A surface made largely of small side chains and backbone gives a binder little to grip: nonpolar groups have to fit closely, and polar groups that lose water need new partners. The site on this DUF721 domain-containing protein, mostly helical and bordered by charged residues, posed that problem. All structures and binding effects described here were computed, not measured.

Target sequence: MASDRRREGRRAARVVKDLLEERHRPRNALERLVKHAALRESWTEQLRAVLPPAIAPHCSVGDMDGARLTIHVVDSSWATRLRFELPKVEPALRALGDFAAVEEIRIRTAP

Starting nanobody (VHH): QVQLVESGGGSVQAGGSLRLSCAASGVTSSILTMGWFRQAPGKQREFVAAINLKDGKTYYADSVKGRFTITRDNAKNTMYLQMDSLKPEDTAVYYCNAGVKVGPGRSESYWGQGTQVTVSS

Co-folded model of the target and the binder:
Amino acid sequence: MASDRRREGRRAARVVKDLLEERHRPRNALERLVKHAALRESWTEQLRAVLPPAIAPHCSVGDMDGARLTIHVVDSSWATRLRFELPKVEPALRALGDFAAVEEIRIRTAP
Amino acid sequence: QVQLVESGGGSVQAGGSLRLSCAASGVTSSILTMGWFRQAPGKQREFVAAINLKDGKTYYADSVKGRFTITRDNAKNTMYLQMDSLKPEDTAVYYCNAGVKVGPGRSESYWGQGTQVTVSS
Repeated sequence: MASDRRREGRRAARVVKDLLEERHRPRNALERLVKHAALRESWTEQLRAVLPPAIAPHCSVGDMDGARLTIHVVDSSWATRLRFELPKVEPALRALGDFAAVEEIRIRTAP
Repeated sequence: QVQLVESGGGSVQAGGSLRLSCAASGVTSSILTMGWFRQAPGKQREFVAAINLKDGKTYYADSVKGRFTITRDNAKNTMYLQMDSLKPEDTAVYYCNAGVKVGPGRSESYWGQGTQVTVSS
């Protein structure tokens, strides 16, 4: 019973890794949902790589829809700090491959 | 398949210089941007420098402005990072990154494997 859960966890992690790789194309709606969730995690890691270290843990990628990036921030205090830093961060964001086509950045509080 | 290969890393004493190279191959669509990131042990990966390949504008982290210069050789599809006045805090693995257009409002990133830069005091 416990080994089945560990094997299922490893299989799920491997499926997520395969879905993140560009050459693996999702074949159904479930794979598309899993790939999108995995992409949000990867986008969040990349976003945090360009943010000041004090701000990074309080921010995550909510969605990327066309040329619009939505950043979720844990509260309004951190959202205000991010807005102040955003002009410096934006060029760094656009230097990341997944963000290179972003034209609009929207900030939302999402505890 | 897009591949990025970094070179030029190594060890140098503080005040010294290094030049990193990133060669892109297998590119079948537009490269929108190329850049450098670095990661020191126990730290988050941080932005270093980037160049927008459409307009040629360059961007630098505050910590490297005036010391580092990013350039591109379009003929060779190669990007360079000239690193002058190196400090021990510049010690990190340096990663090349490229953003490639894959659709309207969409890009995908490609990363090199990294090259080690070590600056001794």

Numbering runs sequentially along each chain, not by an antibody scheme. Each step mutated the working design, the best one up to that point, and was compared with it.

## Step 1: A50L

A50L was predicted to make the nanobody a far looser binder. Ala50, in CDR2, had rested against target Ala95, and with leucine there was no reliable bound structure. The larger side chain probably did not fit such a close contact, and alanine stayed.

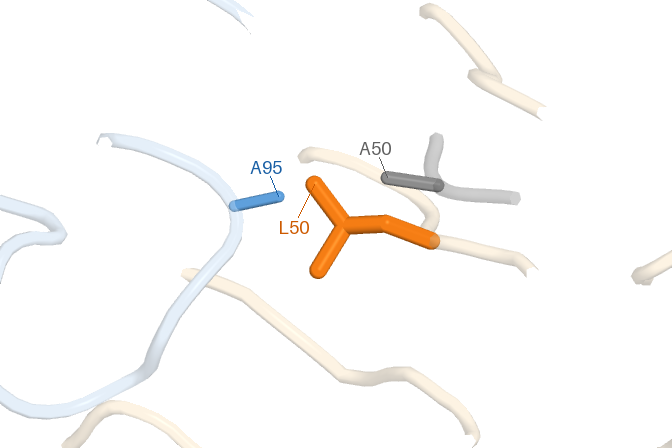
A50L beside target Ala95, with the old side chain in gray, the new one in orange and target residues in blue. Throughout, dashed lines are the polar contacts of just the one model drawn; the description keeps to bonds found in a majority of the models.

## Step 2: S109D

Bearing S109D, the binder was expected to bind much less strongly. Ser109, in CDR3, had touched target Gly97 and hydrogen-bonded through its backbone to target Asp98. The variant had no convincing placement, plausibly because the two carboxylates repelled each other, and it was dropped.

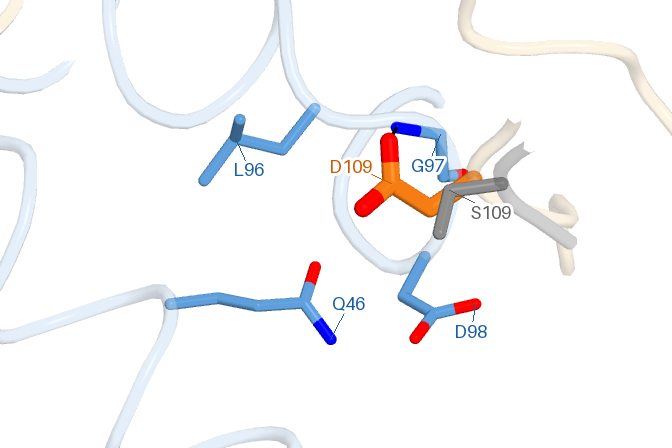
S109D with target Gln46, Leu96, Gly97 and Asp98.

## Step 3: T33V, Y59G, S107E

T33V, Y59G and S107E together sent predicted affinity sharply down. Thr33 (CDR1) had contacted target Ala95, Tyr59 (CDR2) had lain against target Pro91, and Ser107 (CDR3) had hydrogen-bonded to the target backbone. No dependable complex formed, and this step alone could not assign blame. None was kept.

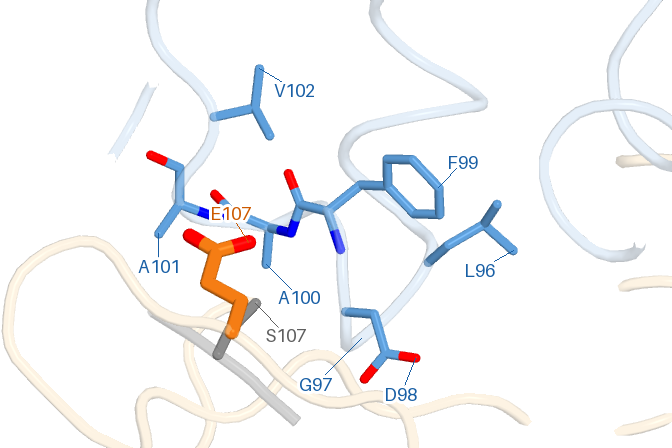
S107E laid onto the earlier pose, with target Leu96 through Val102.

## Step 4: E108Y

E108Y was modelled as on par with the working design. In CDR3, Glu108 had sat against the like-charged target Glu22, whereas tyrosine met target Leu20. Trading apparent repulsion for a nonpolar contact brought no clear gain, so glutamate remained.

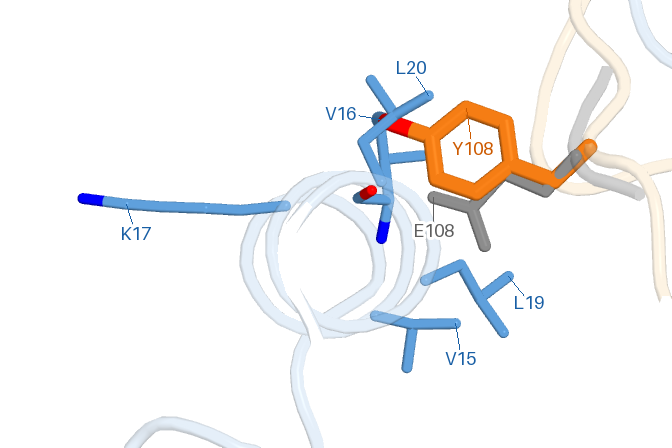
E108Y near target Val15, Leu19 and Leu20, with the old binder laid onto the new pose.

## Step 5: S107E

Alone, S107E severely hindered predicted binding. Serine had hydrogen-bonded to the backbone of target Gly97, Asp98 and Ala100, where a longer, charged side chain was probably hard to accommodate. The rejected variant had no settled binding mode, so this mutation could by itself have explained step 3.

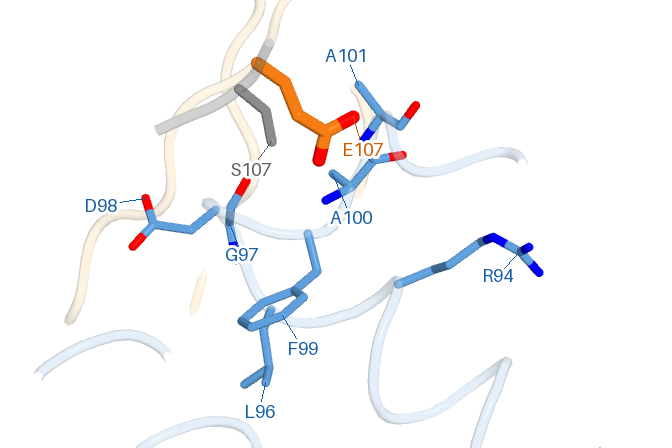
S107E superimposed on the earlier pose, with target Arg94 and Leu96 through Ala101.

## Step 6: K101R

K101R made the modelled binder neither tighter nor looser. Neither basic side chain at this CDR3 position held a lasting target contact. Binder Ser109 gained a hydrogen bond to target Asp98 without evident benefit, and lysine was retained.

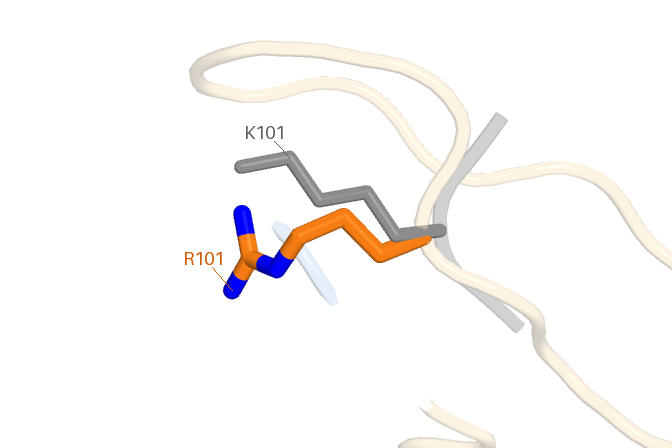
K101R, with no target residue near enough to be drawn.

## Step 7: G105Y

With G105Y, predicted binding strength was essentially unchanged. The CDR3 glycine had grazed target Gly66, Ala67 and Ala101, while tyrosine leaned on target Ala67 and Glu103. Binder Ser109 also gained hydrogen bonds to target Asp98. The contacts did not explain the lack of improvement, and glycine stayed.

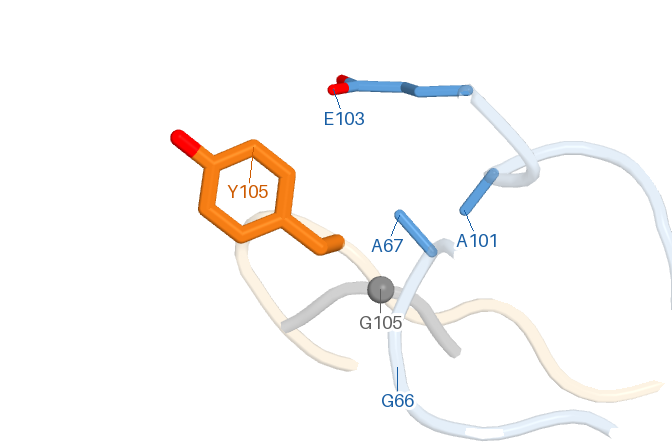
G105Y among target Gly66, Ala67, Ala101 and Glu103.

## Step 8: S107N

S107N lowered computed affinity and was discarded. An amide could in principle have replaced serine's hydrogen bonds to the target backbone, yet no trustworthy complex emerged. Because asparagine is neutral, this suggested that size mattered here even without charge.

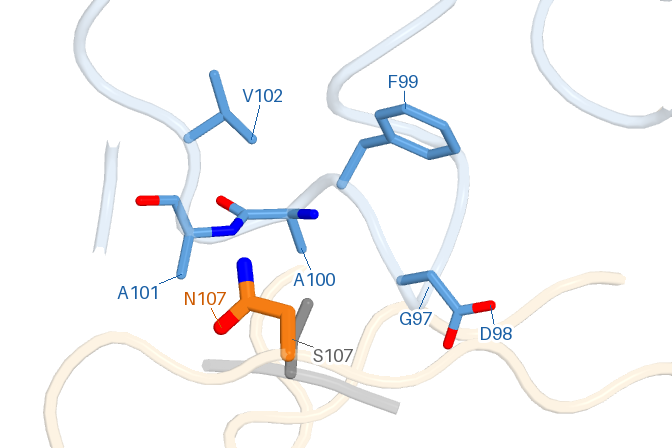
S107N placed on the earlier pose, beside target Gly97 through Val102.

## Step 9: S107A

S107A was predicted to bind more tightly than the working design and was carried forward. Alanine gave up serine's hydrogen bonds and only brushed target Gly97, Ala100 and Ala101, while binder Ser109 gained a hydrogen bond to target Asp98. Alongside glutamate and asparagine, this implied that smallness mattered most at 107. The hydroxyl may not have repaid the cost of shedding water.

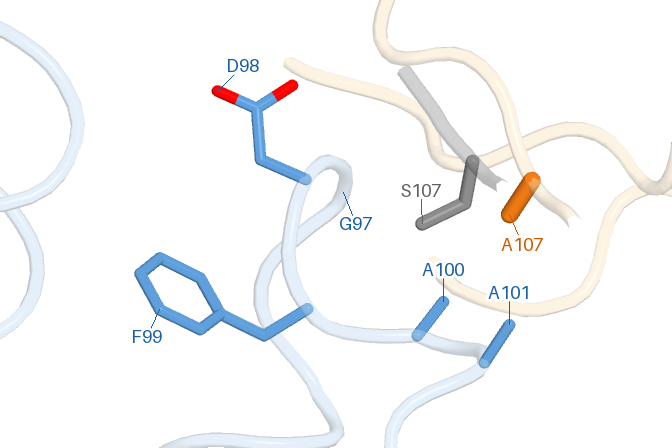
S107A next to target Gly97 through Ala101.

## Step 10: Y59L, E108R, S109T

Combining Y59L, E108R and S109T greatly hindered modelled binding. Tyr59 had covered target Pro91, Ala92 and Ala95, Glu108 had lacked a steady partner, and Ser109 had fitted against target Gly97 and Asp98, hydrogen-bonding to the latter. With no reliable structure to inspect, the cause was unclear, and the set was dropped.

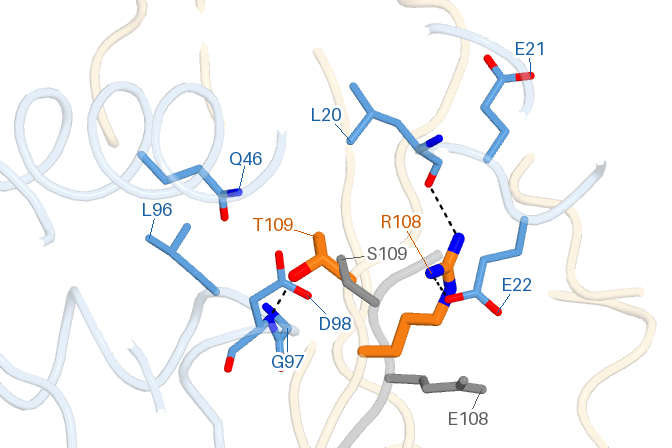
S109T and E108R with target Glu22, Gln46, Gly97 and Asp98.

## Step 11: N97S, E108R, S109T

N97S, E108R and S109T were predicted to make a much looser binder and were not kept. The binder's Asn97, in CDR3, had hydrogen-bonded to the backbone of the target's Gly97. Serine may have been too short to reach, but the complex was uncertain and the three effects were inseparable.

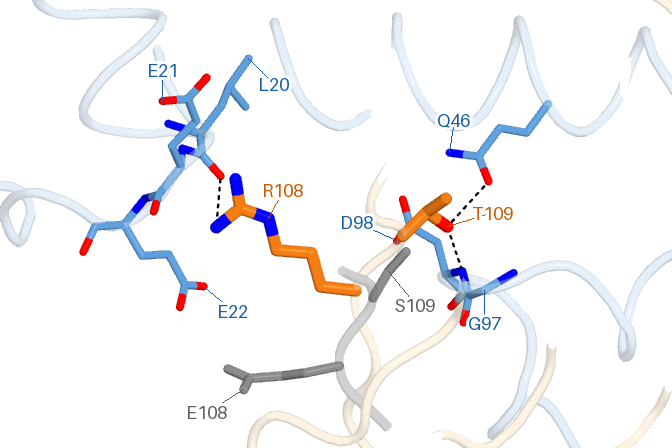
S109T and E108R near target Leu20 through Glu22, Gln46, Gly97 and Asp98.

## Step 12: S109T

Bearing only S109T, the binder was expected to bind far more weakly. Threonine preserved the hydroxyl, yet no credible placement was found. Its extra methyl may have crowded target Gly97 and Asp98 in this design's binding geometry, and serine stayed.

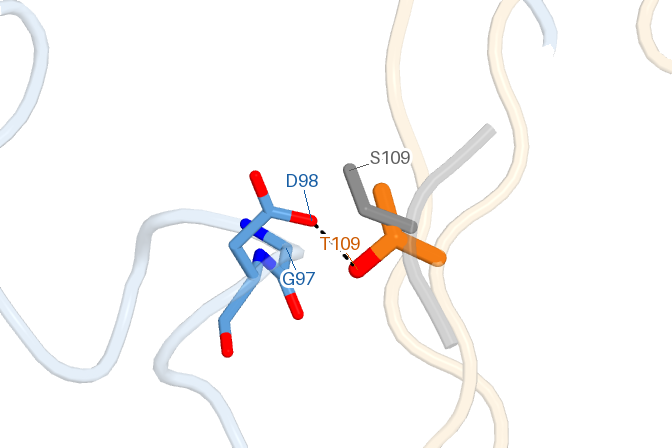
S109T beside target Gly97 and Asp98.

## Step 13: T33V, Y59D, S109D

Predicted affinity fell steeply with T33V, Y59D and S109D, and all were rejected. Valine lacked the hydroxyl of Thr33, which had hydrogen-bonded to the backbone of target Ala95. Asp59 brought charge toward a nonpolar patch, and Asp109 had already fared badly alone. Any of these might explain why no clear complex formed.

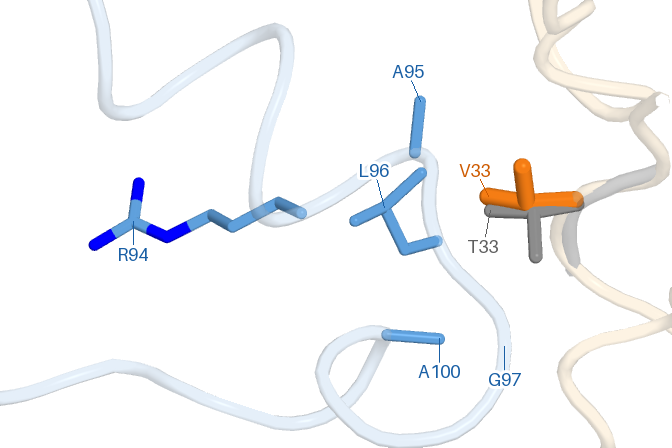
T33V laid onto the earlier pose, with target Arg94 through Gly97 and Ala100.

## Step 14: L32M, A50D, Y59M

The L32M, A50D and Y59M variant was modelled as far looser than the working design, which stayed. Leu32, in CDR1, had contacted target Ala100, while Ala50 and Tyr59 had shared target Ala95. Burying aspartate there was a plausible liability, though no dependable structure or matching single mutation confirmed it.

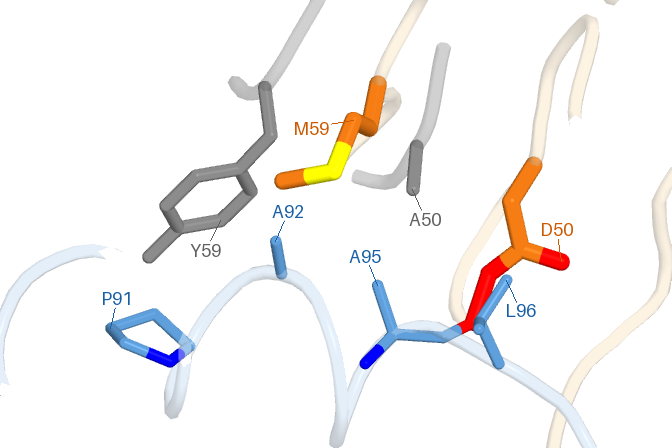
Y59M and A50D with target Pro91, Ala92, Ala95 and Leu96.

## Step 15: L32F, E108R, S109T

Together, L32F, E108R and S109T helped predicted binding, and all three entered the working design. Phe32 kept the contact with target Ala100, and Arg108 skimmed target Gly97 and Asp98. Thr109 lay against target Gln46 and hydrogen-bonded to it and to the backbone of target Gly97 and Asp98.

The binder also shifted. In its framework, Phe37 gained contact with target Val50, Gln44 hydrogen-bonded to the backbone of target Arg48, and Phe47 traded packing against target Ala49 and Leu96 for a backbone-to-backbone hydrogen bond with Ala49. Binder Arg45 lost its salt bridge to target Glu45. The new seating may have made room for the threonine that was unfavorable alone.

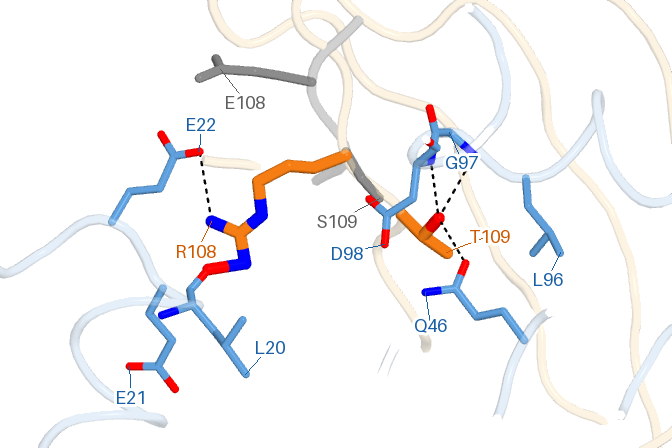
S109T and E108R with target Glu22, Gln46 and Leu96 through Asp98.

## Step 16: R108N

R108N was predicted to loosen binding greatly, so arginine remained. Its light touch on target Gly97 and Asp98 hardly explained why the variant lacked a reliable complex. Arginine might have supported the shifted loop or offered longer-range attraction to nearby acidic target residues.

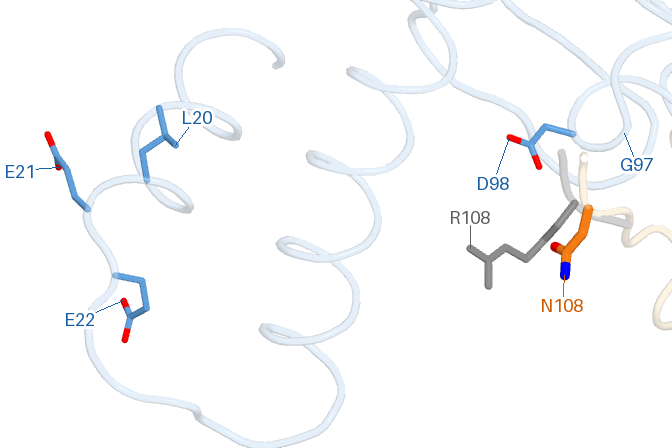
R108N near target Leu20, Glu21, Glu22, Gly97 and Asp98.

## Step 17: Y59L

Bearing Y59L, the binder was computed to bind more strongly, and the mutation was kept. Tyrosine had contacted target Pro91, whereas leucine met both Pro91 and Ala92. Binder framework residue Asp62 also gained a salt bridge to target Lys88. The more compact hydrophobe probably let this edge settle closer.

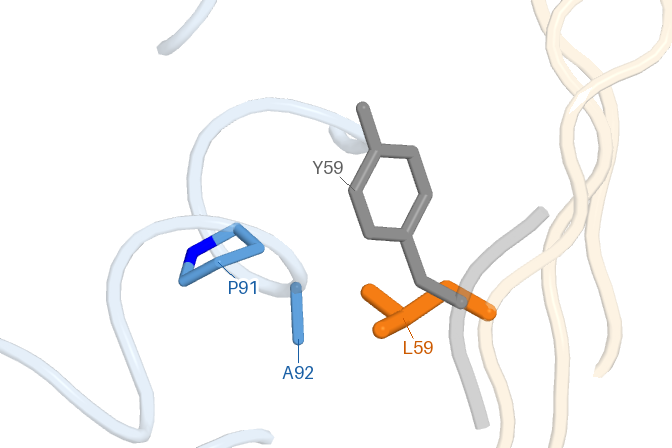
Y59L beside target Pro91 and Ala92.

## The resulting interface

The best design carried L32F, Y59L, S107A, E108R and S109T. It was predicted to bind far better than the start, with a confidently modelled interface.

Final sequence: QVQLVESGGGSVQAGGSLRLSCAASGVTSSIFTMGWFRQAPGKQREFVAAINLKDGKTLYADSVKGRFTITRDNAKNTMYLQMDSLKPEDTAVYYCNAGVKVGPGRARTYWGQGTQVTVSS

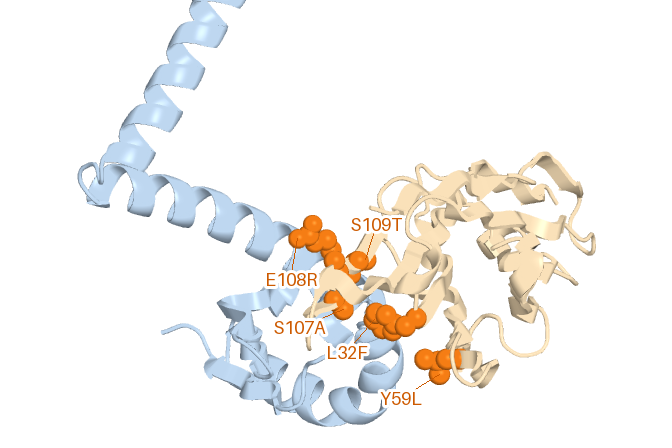
The final complex, with the target pale blue, the binder pale orange and side chains that differ from the start as orange spheres.

The predictions favored nonpolar coverage of this site: binder Phe32 on target Ala100, binder Leu59 on target Pro91 and Ala92, and framework Phe37, Phe47 and Trp111 across target Ala49, Val50, Ala92 and Leu96. Polar anchors joined binder Thr109 to target Gln46, Gly97 and Asp98, and binder Asp62 to target Lys88.

Context mattered. The poorly rated step 10 variant differed from the final design only in having leucine at 32, so phenylalanine was decisive in that background. Threonine at 109 was favored only alongside both Phe32 and Arg108.

On the binder, the predictions also favored alanine at 50 and 107. They argued against bulk at either position, against acidic side chains at 107 and 109 near target Asp98, and against adopting threonine at 109 without its partners.